The starting design was a 63-residue helical minibinder with no reliably predicted way of sitting on its target, a thioredoxin-dependent peroxiredoxin from the Bacteroidota/Chlorobiota group. All the structures and binding outcomes here were computed, and none was measured.

Target sequence: MRAGEIAPNFILKDERGNDFELYAHLDKKILLAFYPKDDTPVCSTQLGDYNKNLDDFLKIGINIIGINIDSVESHLLFSEKLKLKFPLLADVDKKISKLYGALNLFNMNKRMIVLIDNNKNIVWVESTFPFAYLNSEEILKKVKLFYSKEMT

Starting binder: SEILKEIKENMKELKKAKKEGDNKKVMKIGKKLDELLEEAFEKGLMTKEIYFKYMEIMYKQLV

The two are predicted to dock like this:
Amino acid sequence: MRAGEIAPNFILKDERGNDFELYAHLDKKILLAFYPKDDTPVCSTQLGDYNKNLDDFLKIGINIIGINIDSVESHLLFSEKLKLKFPLLADVDKKISKLYGALNLFNMNKRMIVLIDNNKNIVWVESTFPFAYLNSEEILKKVKLFYSKEMT
Amino acid sequence: SEILKEIKENMKELKKAKKEGDNKKVMKIGKKLDELLEEAFEKGLMTKEIYFKYMEIMYKQLV
Repeated sequence: MRAGEIAPNFILKDERGNDFELYAHLDKKILLAFYPKDDTPVCSTQLGDYNKNLDDFLKIGINIIGINIDSVESHLLFSEKLKLKFPLLADVDKKISKLYGALNLFNMNKRMIVLIDNNKNIVWVESTFPFAYLNSEEILKKVKLFYSKEMT
Repeated sequence: SEILKEIKENMKELKKAKKEGDNKKVMKIGKKLDELLEEAFEKGLMTKEIYFKYMEIMYKQLV
């Protein structure tokens, strides 16, 4: 997927077993964060950073949603360990990760973010190496730049 | 070669840092490994098969 495309809809279970439908939650923009694996050092640091700065994202109308191929049970344990205030979605059959181009050659999730606007448009897609991530400061700076470009 | 020796040493250090729960050290060493593996592959110091095997280990076991 790339900027300018329509984000495909999906329904996935969150960490508590409830259905999350993408198109039903676009009253705010969504930062969809694909990450390789629960309870690992880089993923814990990445999601912990987003959780610590969640209010800054919310103030500019962005909800954060984590997603990978681990189970609902794995996500619940991970979410409770980090005390996450945003959902983790279980893409166990890999269909949504594949659809978004978020699988690597080993059928595991890339570390990839997708920003989706209120109109289902993909605004931004970025992947990083496995041991790197875009932190909240970098993301917030980039998002603010996107909206300032309407002033041409 | 020196790059291949560095990769092996950093893999050992990464596994140790992960076992110790030192997340800052894991990120630092892991980022160095990402760079070393890319350089070794670009310079032809490892085959595609060996490069993918290292990447698989990093994604499945060490991230």

## Variant 1: L62S

Swapping leucine for serine in the binder's C-terminal tail was predicted to be neutral. Neither version settled into a trustworthy pose, so there were no contacts to compare. The starting design remained the incumbent, the best design so far.

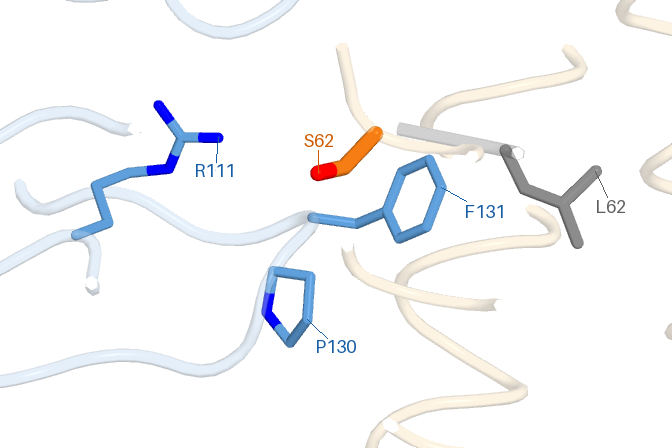
L62S near target R111, P130 and F131, with the old binder laid onto the new pose (old side chain gray, new one orange, target residues blue). In every panel, a dashed line is a polar contact in that particular model; only those that persist from model to model count as bonds in the text.

## Variant 2: M27Y

M27Y, in the binder's second helix, was inferior by the score and was dropped. It replaced a flexible methionine with a bulky aromatic ring, but the binder's placement was uncertain with either, leaving the decline unexplained.

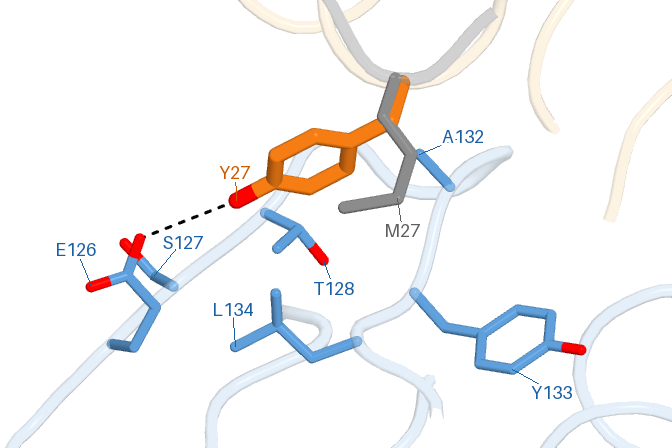
M27Y near target T128, A132 and Y133, with the old binder laid onto the new pose.

## Variant 3: N23A

With N23A in helix 2, the binder was predicted to bind far more tightly. A well-defined pose appeared for the first time, with the new alanine against target P41. A methyl group probably suited proline's nonpolar ring better than a polar amide did. This variant became the incumbent.

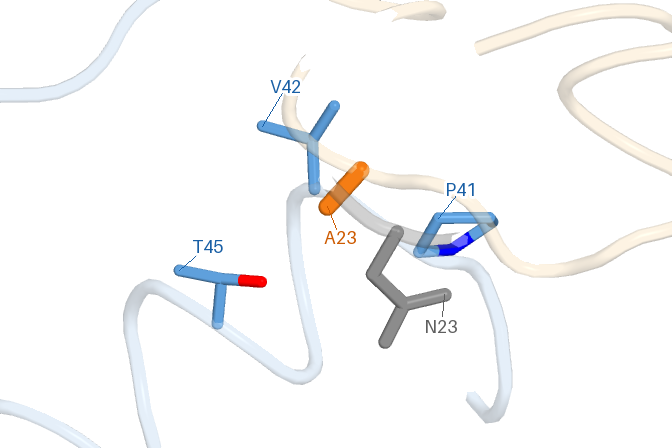
N23A with target P41, V42 and T45.

## Variant 4: V26N

One turn along helix 2, V26N was predicted to be strongly deleterious. The valine had nestled among target P41, V42 and F131, and with asparagine the pose became unreliable. Those nonpolar side chains likely offered an amide nothing in return for giving up its hydrogen bonds to water.

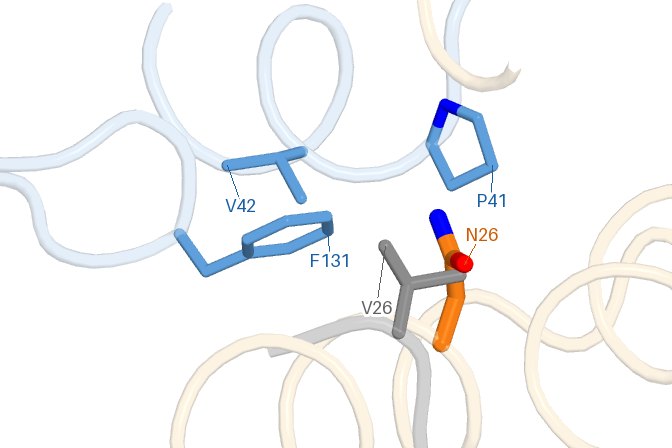
V26N with target P41, V42 and F131.

## Variant 5: L62K

The tail variant L62K was expected to be a much weaker binder. Leucine had only grazed target F131, yet with lysine the binder no longer had a dependable pose. The long, charged side chain may have fitted poorly, though so faint a contact hardly explained the loss.

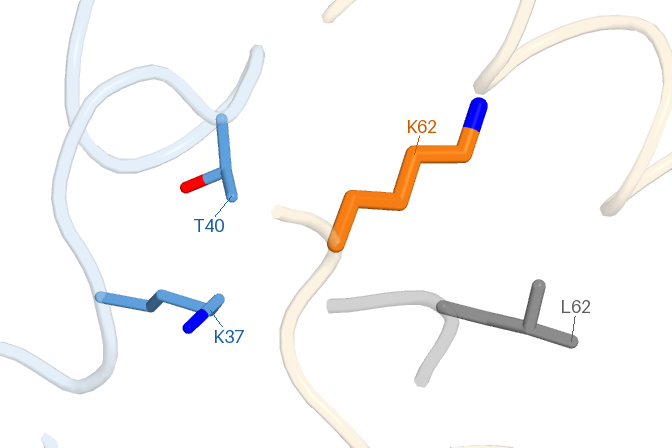
L62K near target K37 and T40, with the variant laid onto the earlier design's pose.

## Variant 6: M55A

M55A, in helix 3, was far inferior by the score. Methionine had rested against target F106, and trimming it to alanine left the binder's placement in doubt. Covering that aromatic ring apparently took more reach than a methyl group had.

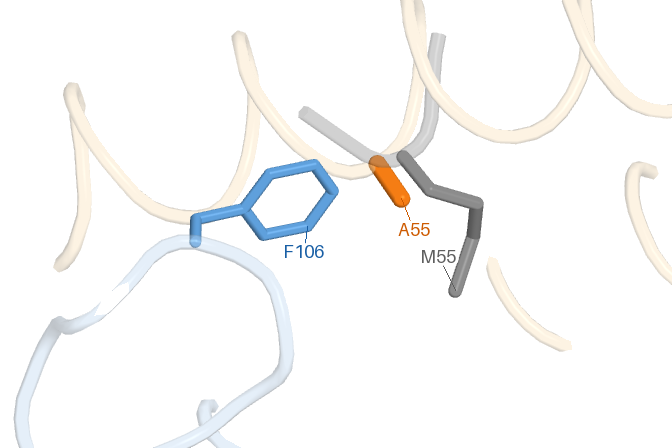
M55A with target F106.

## Variant 7: M27H

Back in helix 2, the M27H variant was predicted to bind far more weakly. Methionine had bridged target V42, F131 and Y133, whereas histidine yielded no convincing pose. A pliable nonpolar chain probably molded to this cluster better than a rigid, more polar ring.

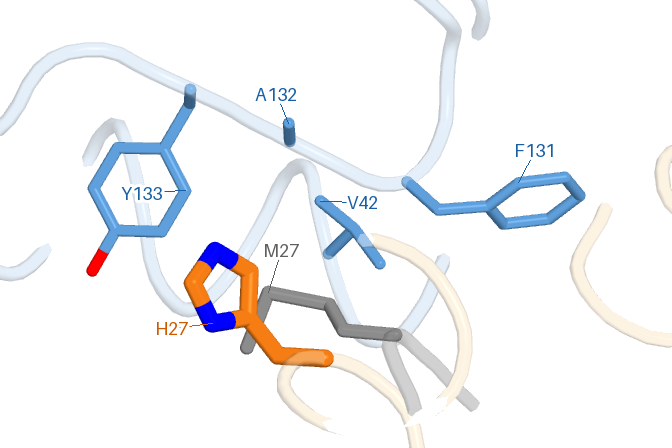
M27H with target V42, F131, A132 and Y133.

## Variant 8: V63M

At the binder's last residue, V63M was predicted to be deleterious. Methionine touched target P36, P130 and F131, just as valine had. Elsewhere, binder F52 gained target L105 while binder V26 lost target V42, suggesting that the longer side chain nudged the binder out of position.

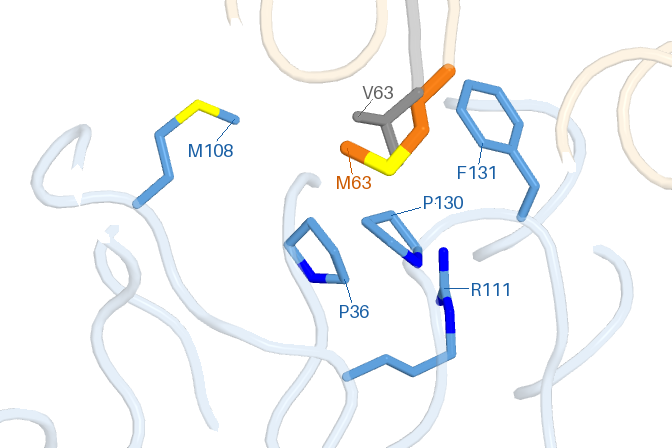
V63M with target P36, P130 and F131.

## Variant 9: A23V

A23V in helix 2 was expected to make a weaker binder. Valine still met target P41, but binder V26 lost target P41 and V42, and binder E56 lost target F106. New contacts, including a backbone hydrogen bond from binder V63 to target V42, did not compensate. The branched side chain may have propped the helix away.

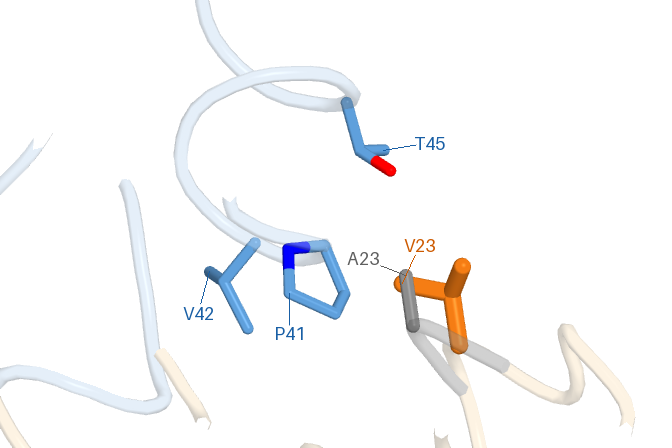
A23V with target P41, V42 and T45.

## Variant 10: E56Q

Removing a negative charge from helix 3 with E56Q gave a design that was inferior by the score. Glutamate and glutamine both lay against target F106 and no other contact changed, so the contacts offered no explanation.

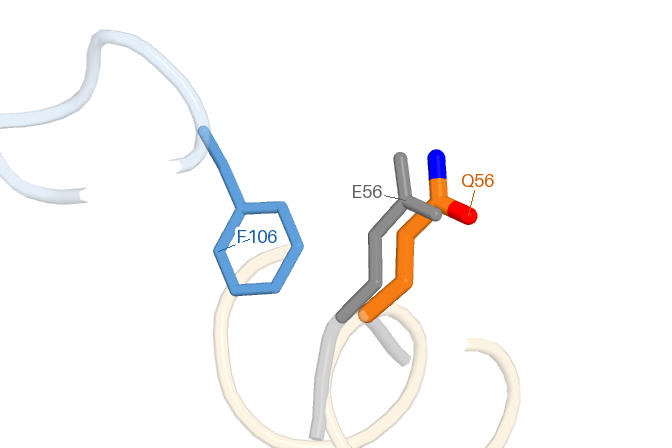
E56Q with target F106.

## Variant 11: L62I

L62I, which moved a branch point nearer the tail's backbone, was predicted to be highly deleterious. Isoleucine brushed target T40 and P41 as well as F131. Binder V63 gained a backbone hydrogen bond to target T40, while binder K60 lost target F106. The branching may have constrained the tail, but these shifts did not clearly account for so large a drop.

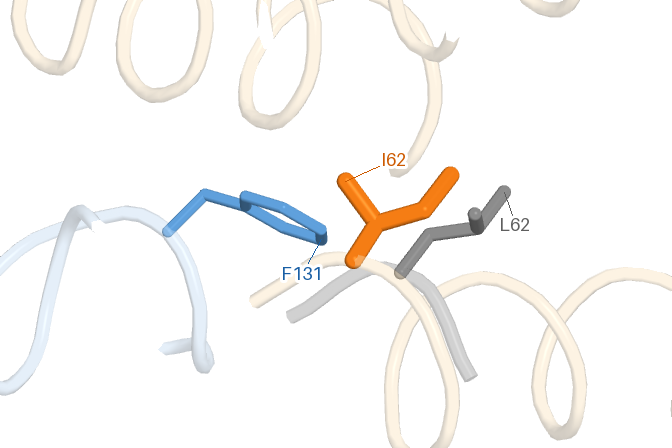
L62I with target F131.

## Variant 12: F52K

With F52K in helix 3, the design was predicted to bind more weakly. Either side chain only skimmed target L105 and F106, so the cost may have been indirect. Binder Y59 traded target F131 for N104 and M108, while binder V26 and K60 lost target V42 and F106, respectively.

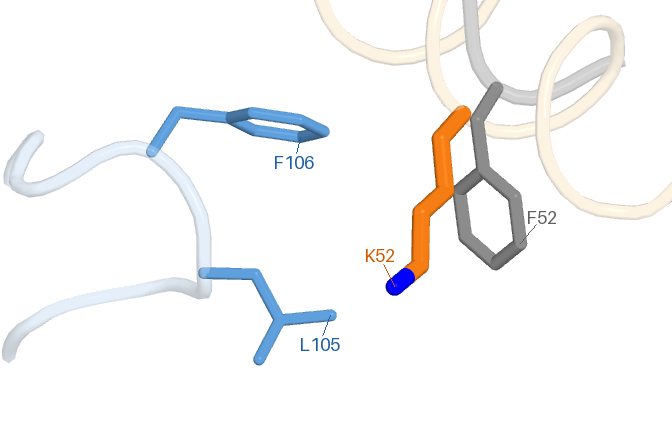
F52K with target L105 and F106.

## Variant 13: D34F

D34F, farther along helix 2, was predicted to be beneficial. Aspartate had contacted only target F129, whereas phenylalanine spread across F129, P130 and F131, a nonpolar stretch that plausibly preferred a ring to a charge. Among other shifts, binder K31 reached target F131 and the backbone of binder L62 hydrogen-bonded to target R111, though binder K18 and V26 left target P41. D34F joined N23A in the incumbent.

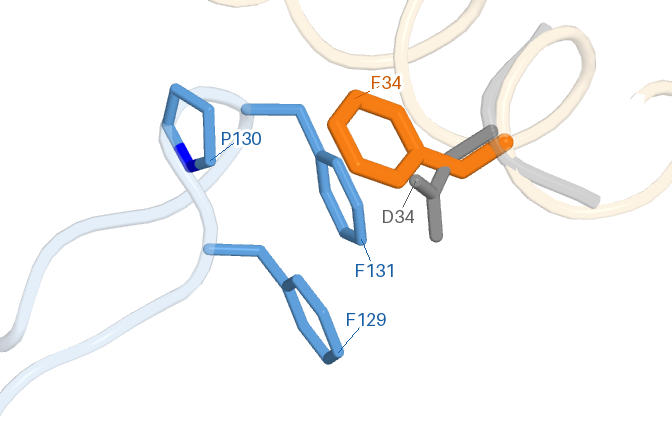
D34F with target F129, P130 and F131.

## Variant 14: L62S

Made on the N23A/D34F background, the L62S variant was predicted to bind more tightly. Serine stayed against target P130 and F131, although the backbone hydrogen bond to target R111 disappeared. Binder K18, F52 and M58 gained target P41, F106 and F131, respectively, so a smaller tail residue perhaps let the helices settle closer. The same swap had been neutral before the binder had a defined pose. The incumbent was now N23A/D34F/L62S.

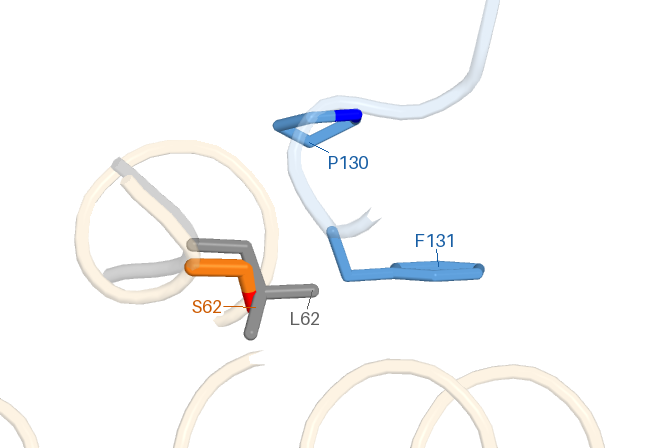
L62S with target P130 and F131.

## Variant 15: V63Y

V63Y at the C-terminus was expected to give a far weaker binder. Tyrosine kept valine's contacts with target P36 and T40 and its backbone hydrogen bonds to target T40, V42 and C43, and also reached target K37. Binder L14 and V26 gained target F131, while binder K31 slid from target F131 to F129. The added bulk may have forced a poorer overall fit despite the new contacts.

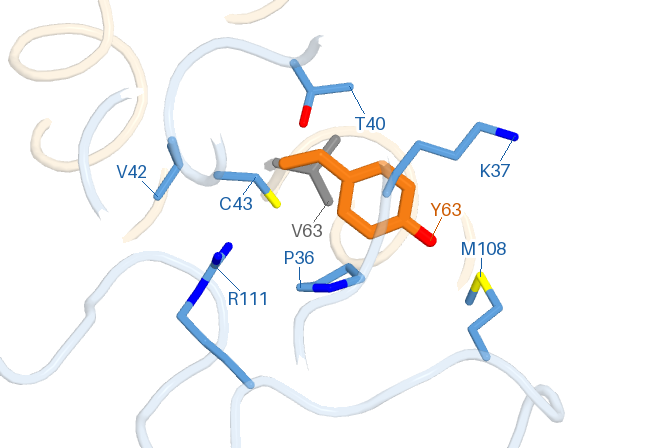
V63Y with target P36, K37, T40, V42 and C43.

## Variant 16: M58R

The helix 3 swap M58R was far inferior by the score. Methionine had pressed against target F131, while arginine made only glancing contact with target P130 and F131. Trading nonpolar packing for a charge probably outweighed the gains of binder Y59, which included a hydrogen bond to the backbone of target N109.

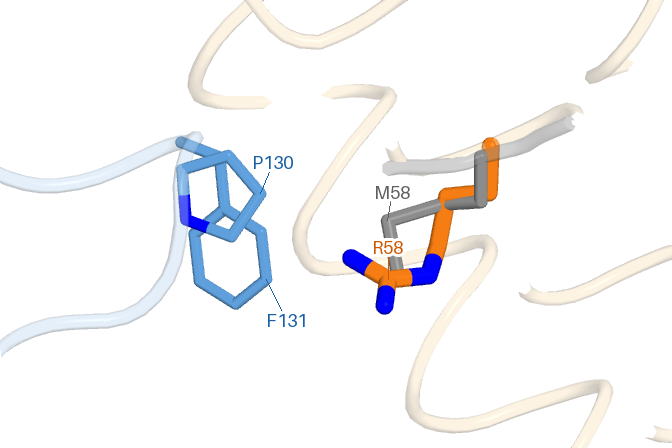
M58R with target P130 and F131.

## Variant 17: E56K

Reversing a charge in helix 3 with E56K was predicted to be neutral, and the incumbent stood. Lysine lay against target F106 as glutamate had, and binder Y59 picked up target F129. The sign of the charge seemed to matter little here, which left glutamine's earlier cost unexplained.

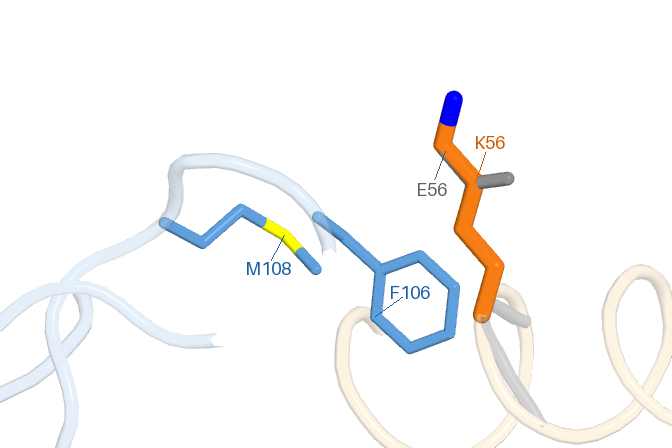
E56K with target F106 and M108.

## Variant 18: V63Q

The tail variant V63Q was predicted to bind much more weakly. Like tyrosine, glutamine preserved valine's packing and backbone hydrogen bonds, added target K37, and came with the same shifts at binder L14, V26 and K31. Since nonpolar, aromatic and polar replacements all fell short of valine, their greater length was the likeliest common cause.

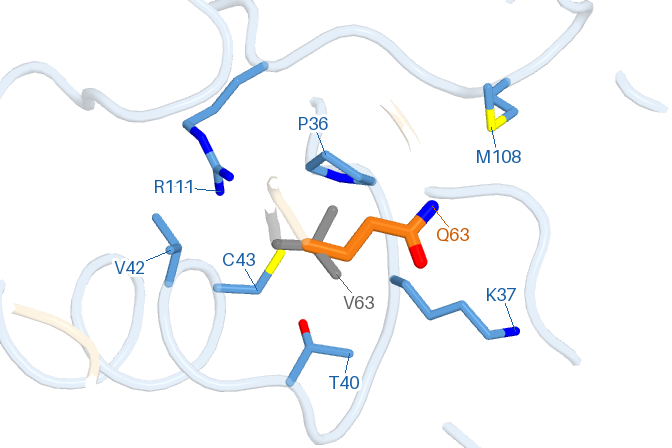
V63Q with target P36, K37, T40, V42 and C43.

## What this target wants

The best design overall was N23A/D34F/L62S, which had a confidently modelled interface and was predicted to bind far more tightly than the start.

Final binder: SEILKEIKENMKELKKAKKEGDAKKVMKIGKKLFELLEEAFEKGLMTKEIYFKYMEIMYKQSV

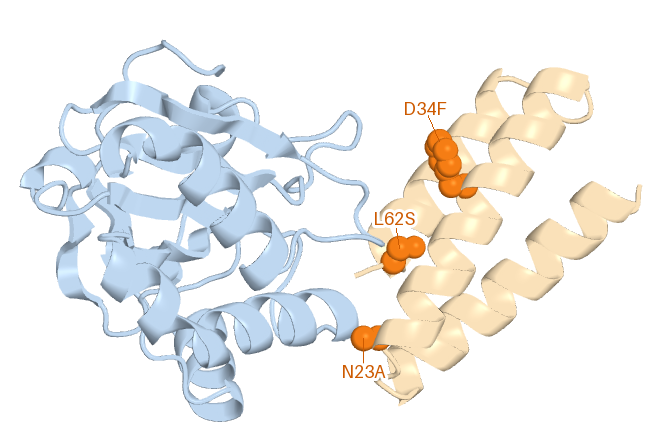
The final complex, with the target pale blue, the binder pale orange and the side chains changed from the start as orange spheres.

The predictions favored nonpolar cover for three target patches. At target P41 and V42, they preferred a small alanine at binder position 23 and a hydrophobic valine at 26. Along the target loop from F129 to Y133, they favored an aromatic ring at binder position 34 and flexible methionines at 27 and 58. Around target F106, they favored keeping binder M55 and F52, while binder position 56 accepted glutamate or lysine.

In the binder's tail, the predictions favored compact residues: serine at 62 and valine at 63, whose backbone hydrogen-bonded to target T40, V42 and C43. They argued against longer side chains at 63, lysine or isoleucine at 62, shortening M55, and polar or charged replacements for the hydrophobic residues at 26, 27, 52 and 58. Extra contacts alone were no guarantee of tighter predicted binding.